Engineer: The target is a DUF4031 domain-containing protein from Mycobacteriaceae.

Target sequence: MTVYVDDMRMLATVGRFYARWSHLTADTEEELHEFAARLGLPRRTAQFPGTWKSHYDVTDFTRDRAMELGAVAIGYKSTEAVALLRRKRALQPPSIQLGLPLDISPQRPDPQPGTAGM

Starting minibinder: SEEDEKLLAEAYGEDMDISVIFGFLSYAGGEDNKEYQDMAIEVVDELTDEQKEIMKEQYGENYEKLMKAIEKLRKR

Computed backbone of the complex, before any changes:
């Protein structure tokens, strides 16, 4: 079971939030979403869940937490990162829309750590 | 290589700002919290037509679903 976090660390601003962002990925969907839940990332923030593109966008704070929990650091443009994406795409079944990216039900995970790690 | 960069852009989006904005809207629009919902509305209002087009191209039906959900927040 392997979860990866890259080092893109691209500066991006959303409204009044300003942070460096990287990608949390994994070999399988189960590993990815279970690990993200341990980090406190709401499932609705998953990008392209159920596809080879499946990942979470993570700030430096959450990236550091991910490595503490056992995620493997990889380079954003590294051979390893590209090989992972190619492998996942090659294994993807024809059906690509498995998850719901937006859930506005009244559920309330702790938003303060998520804001810092968003 | 050029093919590697195209693969990365396909997987993670051609514009990282757009990807992070979509993730924020998904987060804030889904919170049962008026302040986060108001921030989501404000961010949508600040999107340029170009940003909306890129986001629509990148997310397809999920963009439309997200925009509909946020529009419902205005009517509350």
């Amino acid at each position: 079971m392997t979860v990866y976090v890259d080092d893109m660390r691209m500066l991006a601003t959303v409204g009044r939030f300003y942070a460096r962002w990287s990608h949390l990925t994994a070999d399988t969907e189960e590993e990815l979403h279970e690990f993200a839940a341990r980090l406190g990332l709401p499932r609705r923030t998953a990008q392209f869940p159920g596809t080879w593109k499946s990942h979470y966008d993570v700030t430096d704070f959450t990236r550091d937490r991910a490595m503490e929990l056992g995620a493997v650091a990889i380079g954003y443009k590294s051979t390893e990162a590209v090989a992972l994406l190619r492998r996942k795409r090659a294994l993807q079944p024809p059906s690509i829309q498995l998850g719901l990216p937006l859930d506005i039900s009244p559920q309330r995970p702790d938003p303060q750590p998520g804001t810092a790690g968003m | 290589s050029e093919e590697d960069e195209k693969l990365l852009a396909e997987a993670y989006g051609e514009d990282m700002d757009i990807s992070v904005i979509f993730g924020f809207l998904s987060y804030a629009g889904g919170e049962d919290n008026k302040e986060y919902q108001d921030m989501a509305i404000e961010v949508v209002d600040e999107l340029t037509d170009e940003q909306k087009e890129i986001m629509k191209e990148q997310y397809g039906e999920n963009y439309e679903k997200l925009m509909k959900a946020i529009e419902k927040l205005r009517k509350r």

Analyst: All structures and shifts in binding discussed here are computed predictions, not measurements.

Engineer: What happens with phenylalanine in place of the binder's Met16 and tyrosine in place of Glu31?

Analyst: Predicted affinity falls, so the starting design remains our reference. In helix 2, Phe16 keeps the target's Met8, Met10 and Trp21 but loses His23 and Asp57. In a loop, Tyr31 trades a salt bridge to target Arg44 for contacts with Pro109 and Asp110. Either mutation could be responsible.

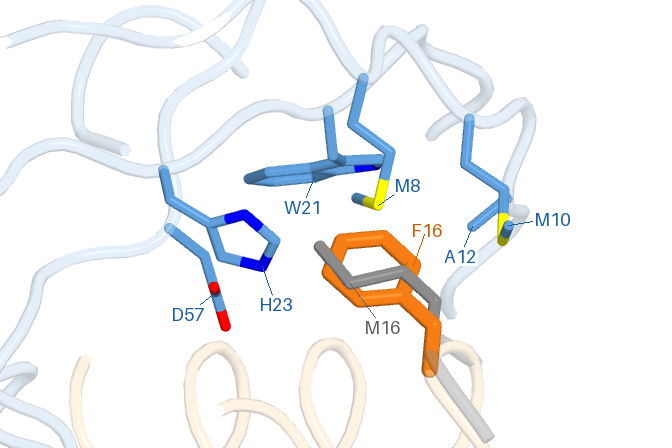
Phenylalanine (orange) in place of Met16 (gray), with target residues including Met8, Met10 and Trp21 in blue. In every panel, a dashed line is a polar contact in that particular model; the text counts only contacts that most of the models share.

Engineer: What about tyrosine in place of Asp4, with aspartate in place of Asn62?

Analyst: The pair comes out ahead in the prediction and joins the reference. In helix 1, Tyr4 keeps target Val82 and adds Thr79, while binder Glu3 takes over the salt bridge to target Arg86. Position 62, in helix 5, has no stable contact either way. Added packing may explain the gain, but neither mutation is isolated.

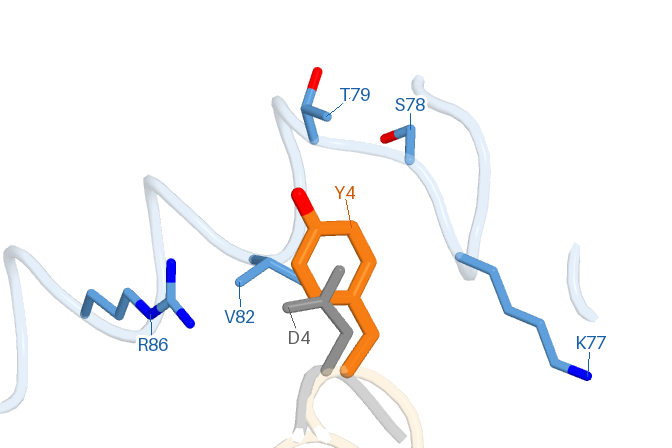
Tyrosine in place of Asp4, with target Thr79, Val82 and Arg86.

Engineer: And arginine in place of Gln58, in helix 4?

Analyst: It comes out behind in the prediction. Arginine rests against target Phe48, which glutamine only grazes, but binder Ser19 loses its backbone hydrogen bond to target Gln47. That loss may outweigh the new contact.

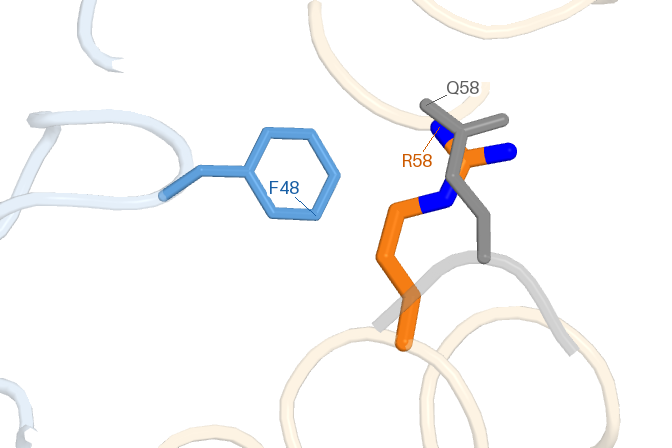
Arginine in place of Gln58, with target Phe48.

Engineer: Suppose asparagine goes in place of both Tyr12 and Met16?

Analyst: Predicted affinity falls sharply. In the reference, Tyr12 of helix 1 nestles among target His23, Thr25, His55, Tyr76 and Leu85, while Met16 covers a largely hydrophobic patch. Small polar amides probably cannot replace that packing, though the variant cannot be placed reliably enough to show its contacts.

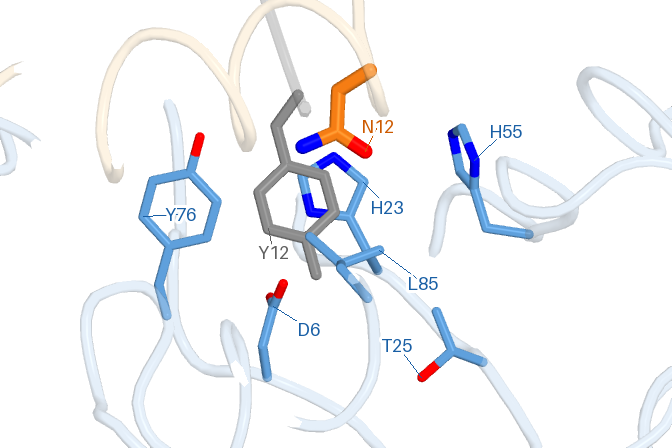
Asparagine in place of Tyr12, with target His23, His55 and Tyr76.

Engineer: How does glycine in place of Tyr4 fare?

Analyst: Predicted affinity drops. Glycine loses target Thr79 and only brushes Val82, although binder Leu7 and Leu8 pick up contacts. Removing the side chain probably costs packing, and glycine's flexibility may also loosen the helix.

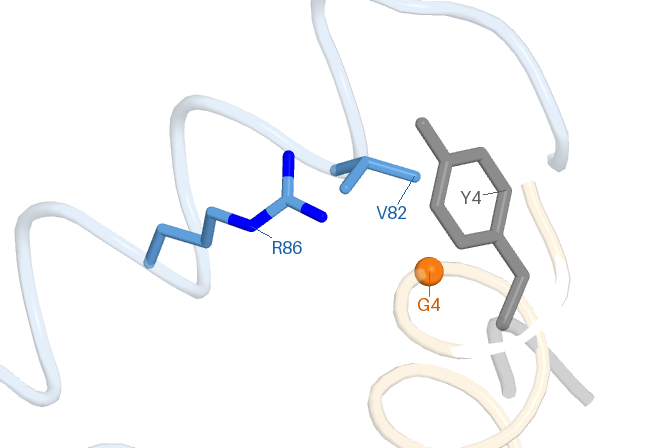
Glycine in place of Tyr4, with target Val82 and Arg86 and the old binder laid onto the new pose.

Engineer: What does leucine in place of Tyr12 do?

Analyst: It lands far behind in the prediction, with no dependable binding arrangement. Hydrophobicity alone seems insufficient here. The pocket around target His23, His55 and Tyr76 may need tyrosine's flat ring, its reach or its hydroxyl.

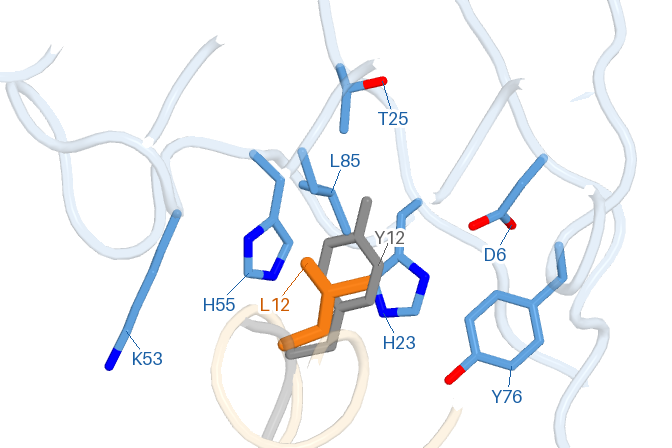
Leucine in place of Tyr12, with target His23, His55, Tyr76 and Leu85.

Engineer: And alanine in place of Asp32, in the loop after helix 2?

Analyst: Predicted affinity falls. Neither residue holds a steady contact with the target, so there is no direct explanation. Elsewhere, binder Val20 and Tyr59 lose packing against target Val14 and Gln47, respectively, suggesting an indirect effect.

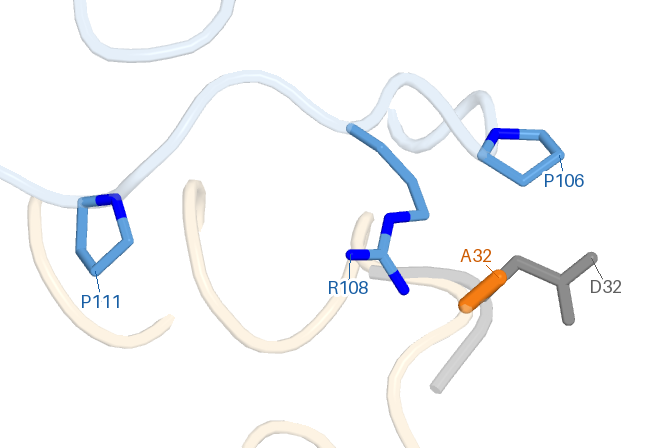
Alanine in place of Asp32, with target Pro106, Arg108 and Pro111.

Engineer: This round puts lysine in place of Tyr4. What follows?

Analyst: Predicted affinity is about level, and the reference keeps tyrosine. Lysine loses target Thr79 but still lies against Val82. Taken with glycine's result, this suggests the position benefits from a substantial side chain, which need not be aromatic.

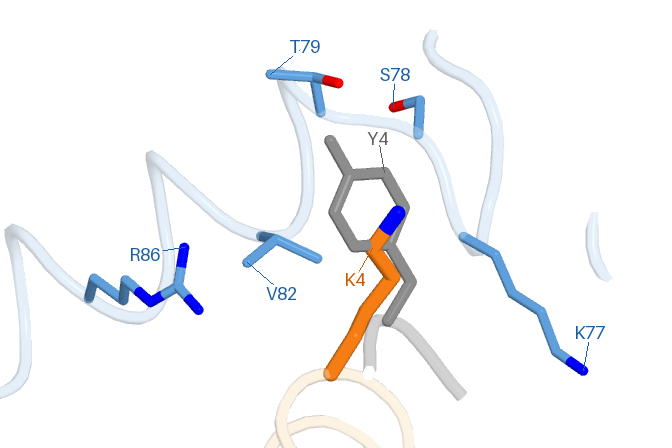
Lysine in place of Tyr4, with target Thr79 and Val82.

Engineer: What about asparagine in place of Met16 by itself?

Analyst: The predicted fall in affinity is large. Methionine touches target Met8, Met10, Trp21 and Asp57, whereas asparagine retains only Met10. Binder Val20 also loses target Val14. A long, flexible, nonpolar chain appears to fit this patch much better than a short amide.

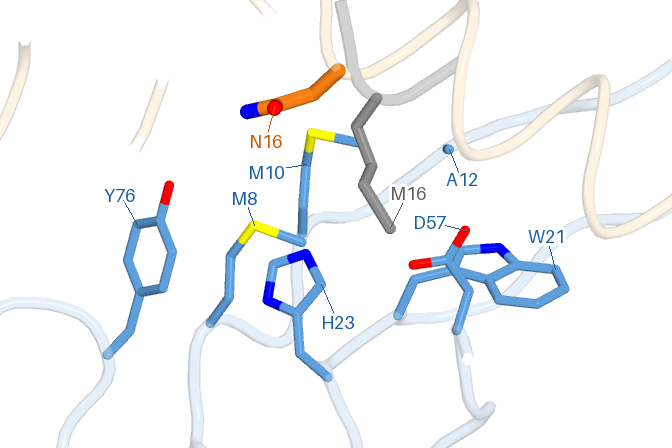
Asparagine in place of Met16, with target Met8, Met10, Trp21 and Asp57.

Engineer: And arginine in place of Ser19, in helix 2?

Analyst: It comes out far behind in the prediction. Arginine forms a salt bridge with target Asp57 and touches Gln47, but serine's backbone hydrogen bond to Gln47 disappears and the binder shifts. Binder Tyr27 and Glu31 lose their bonds to target Arg44. Accommodating the bulky residue probably costs more than the new charge pair returns.

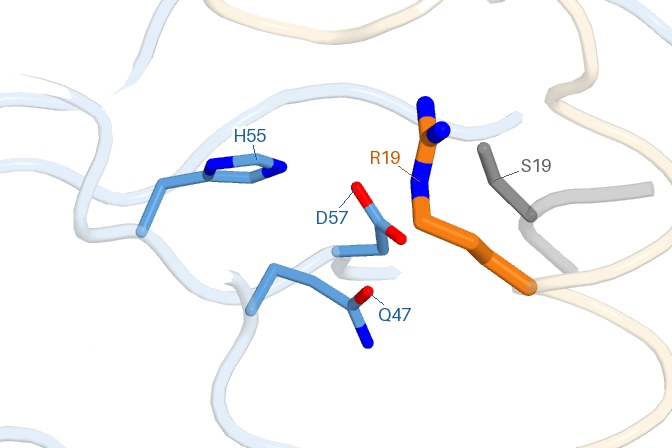
Arginine in place of Ser19, with target Gln47, His55 and Asp57.

Engineer: How about glutamine in place of Leu8, in helix 1?

Analyst: Predicted affinity declines. Leucine lies against target Tyr76 and Lys77. Glutamine adds a hydrogen bond to the Tyr76 backbone but loses Lys77, whose salt bridge to binder Glu5 also breaks. The new bond apparently cannot make up for releasing that lysine.

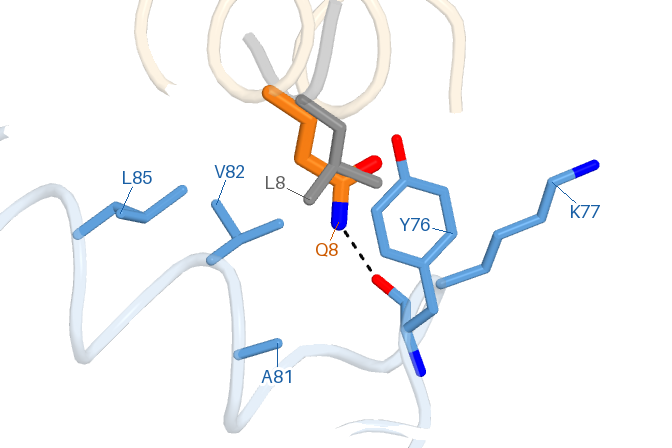
Glutamine in place of Leu8, with target Tyr76 and Lys77.

Engineer: What comes of proline in place of Ala11?

Analyst: Predicted affinity falls steeply, and the binder's placement becomes uncertain. Alanine tucks against target Trp52 and Leu85. Proline lacks the backbone hydrogen that helical bonding needs, so it may distort helix 1 right beside binder Tyr12.

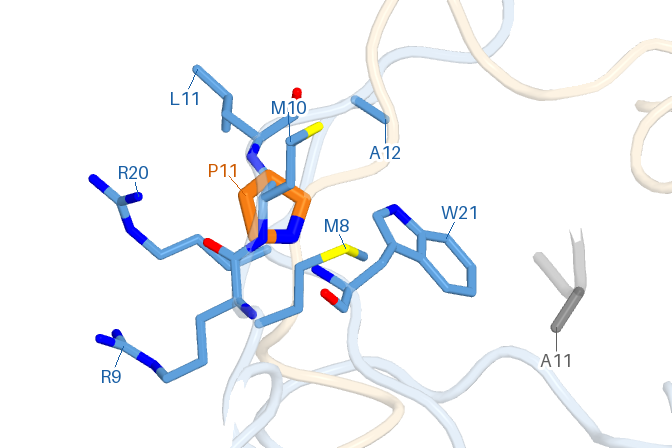
Proline in place of Ala11, with the variant laid onto the earlier pose and target Met8, Met10 and Trp21 drawn.

Engineer: And valine in place of Ser26, in helix 2?

Analyst: Predicted affinity rises, making this the reference. Valine keeps the backbone hydrogen bond to target Arg44 and also packs against that residue, plausibly because its methyl groups suit arginine's hydrocarbon stem. Elsewhere, binder Asp32 and Ala69 gain target Pro106 and Ile104, respectively, and binder Met16 exchanges target Trp21 for His23.

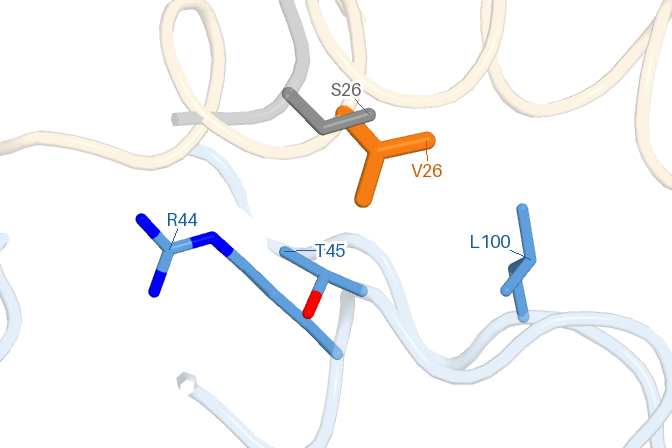
Valine in place of Ser26, with target Arg44, Thr45 and Leu100.

Engineer: What about glutamate in place of Asp17, on the same helix?

Analyst: It comes out ahead in the prediction and is carried forward. Aspartate only skims target Met10, Leu11 and Ala12, while glutamate settles against Met10. With the charge unchanged, extra reach is the likely benefit. Nearby contacts also rearrange, with binder Met16 moving from target His23 to Tyr76.

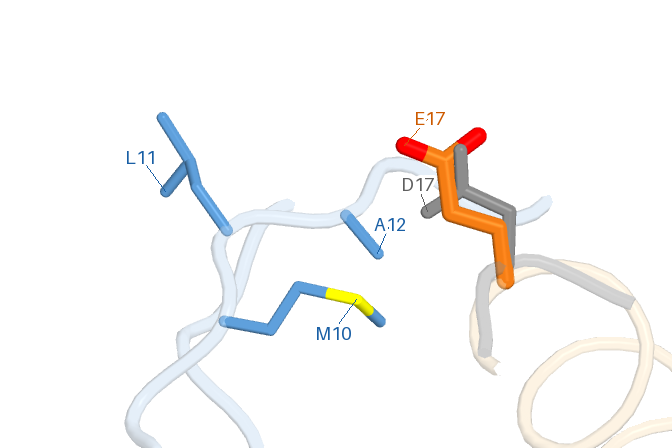
Glutamate in place of Asp17, with target Met10, Leu11 and Ala12.

Engineer: How does tyrosine in place of Phe24 compare?

Analyst: The prediction is essentially a tie, so phenylalanine stays. From helix 2, either ring meets target Val14 and Phe17. Tyrosine adds target Met118, but binder Glu17 loses target Met10. The hydroxyl seems tolerated without offering a net gain.

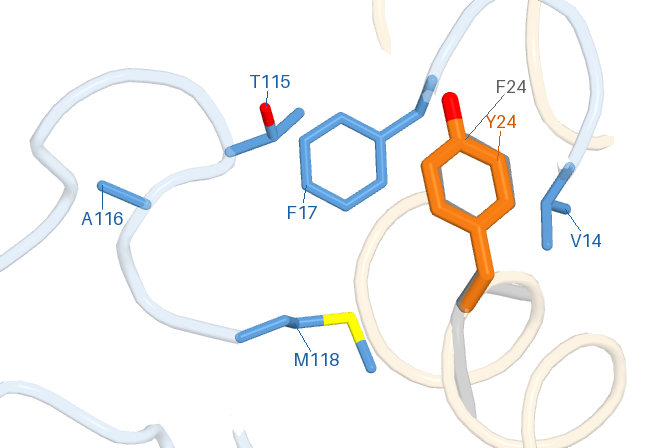
Tyrosine in place of Phe24, with target Val14, Phe17 and Met118.

Engineer: And proline in place of Val20?

Analyst: That mutation lowers predicted affinity. Proline keeps the contact with target Trp21, but binder Tyr12, Met16 and Glu17 lose target Thr25, Tyr76 and Met10, respectively. Strain in helix 2 may be the cause, outweighing a new hydrogen bond from binder Ser19 to target Asp57.

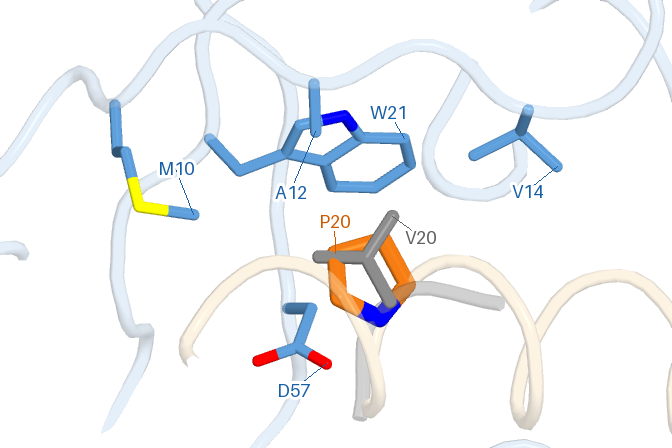
Proline in place of Val20, with target Met10, Trp21 and Asp57.

Engineer: What happens with arginine in place of Glu31?

Analyst: Predicted affinity hardly moves, and glutamate stays. The salt bridge to target Arg44 gives way to packing against Asp110 and a hydrogen bond to the Gln112 backbone. The binder's loop seems able to compensate by finding other partners.

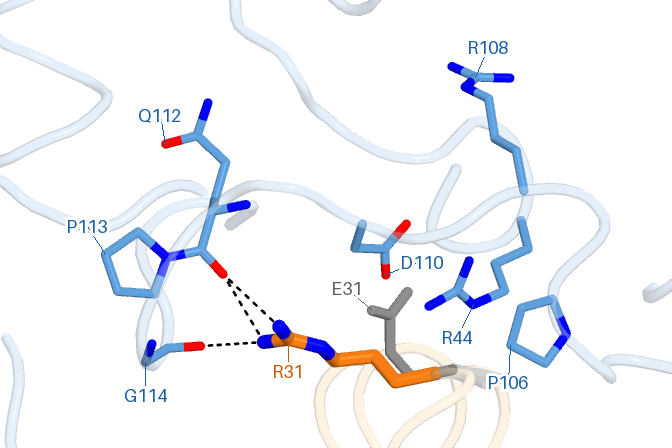
Arginine in place of Glu31, with target Arg44, Asp110 and Gln112.

Engineer: And a round with phenylalanine in place of Val26 and methionine in place of Glu31?

Analyst: Together they come out far behind in the prediction. Phe26 keeps the backbone hydrogen bond to target Arg44 but loses valine's packing, and uncharged Met31 cannot form the salt bridge. Binder Glu17 also loses target Met10. A looser hold on Arg44 may explain the fall, though the mutations' effects cannot be separated.

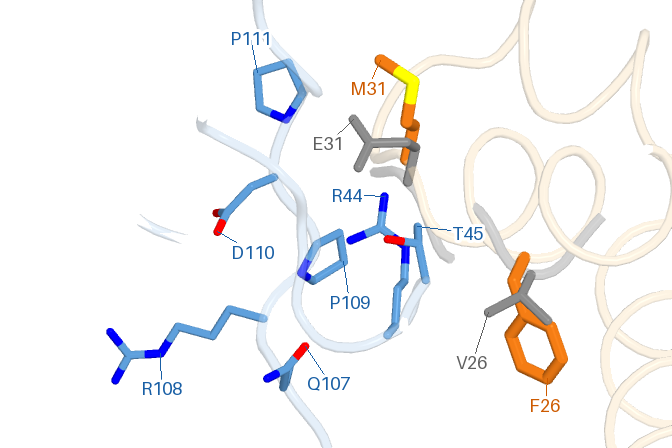
Phenylalanine in place of Val26 and methionine in place of Glu31, with target Arg44, Thr45 and Asp110.

Engineer: Which design is best overall?

Analyst: The one carrying Tyr4, Glu17, Val26 and Asp62. Its predicted affinity is far above the starting design's, and its interface is modelled with confidence, with Asp62 now touching target Leu102.

Final sequence: SEEYEKLLAEAYGEDMEISVIFGFLVYAGGEDNKEYQDMAIEVVDELTDEQKEIMKEQYGEDYEKLMKAIEKLRKR

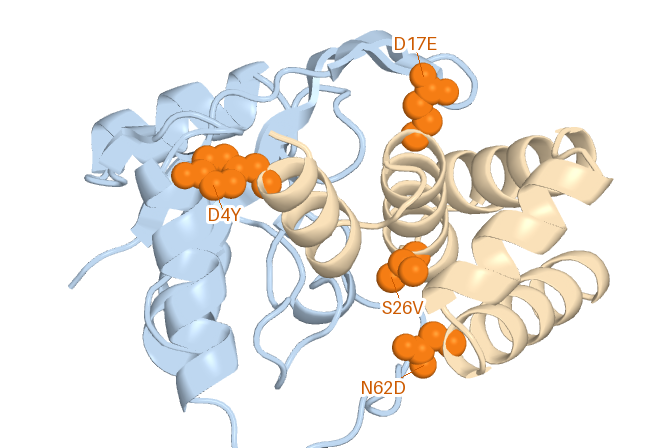
The whole final complex, with the target pale blue, the binder pale orange and side chains that differ from the start as orange spheres.

Engineer: So what does this target want from a binder?

Analyst: The predictions favor close packing along the binder's first two helices. Tyr12 should fill the pocket around target His23, His55 and Tyr76, with Met16 offering a long nonpolar chain to target Met8 and Met10. Around them, they favor leucine at binder position 8, helix-friendly alanine at 11, tyrosine or lysine at 4, glutamate's reach at 17 and compact valine at 26, against target Arg44. Position 24 accepts phenylalanine or tyrosine, and 31 accepts glutamate or arginine.

They disfavor proline within these helices, glycine at 4, smaller replacements at 12 or 16, bulky arginine at 19 and alanine at 32. A new salt bridge or hydrogen bond is not expected to help if it displaces contacts the binder already has.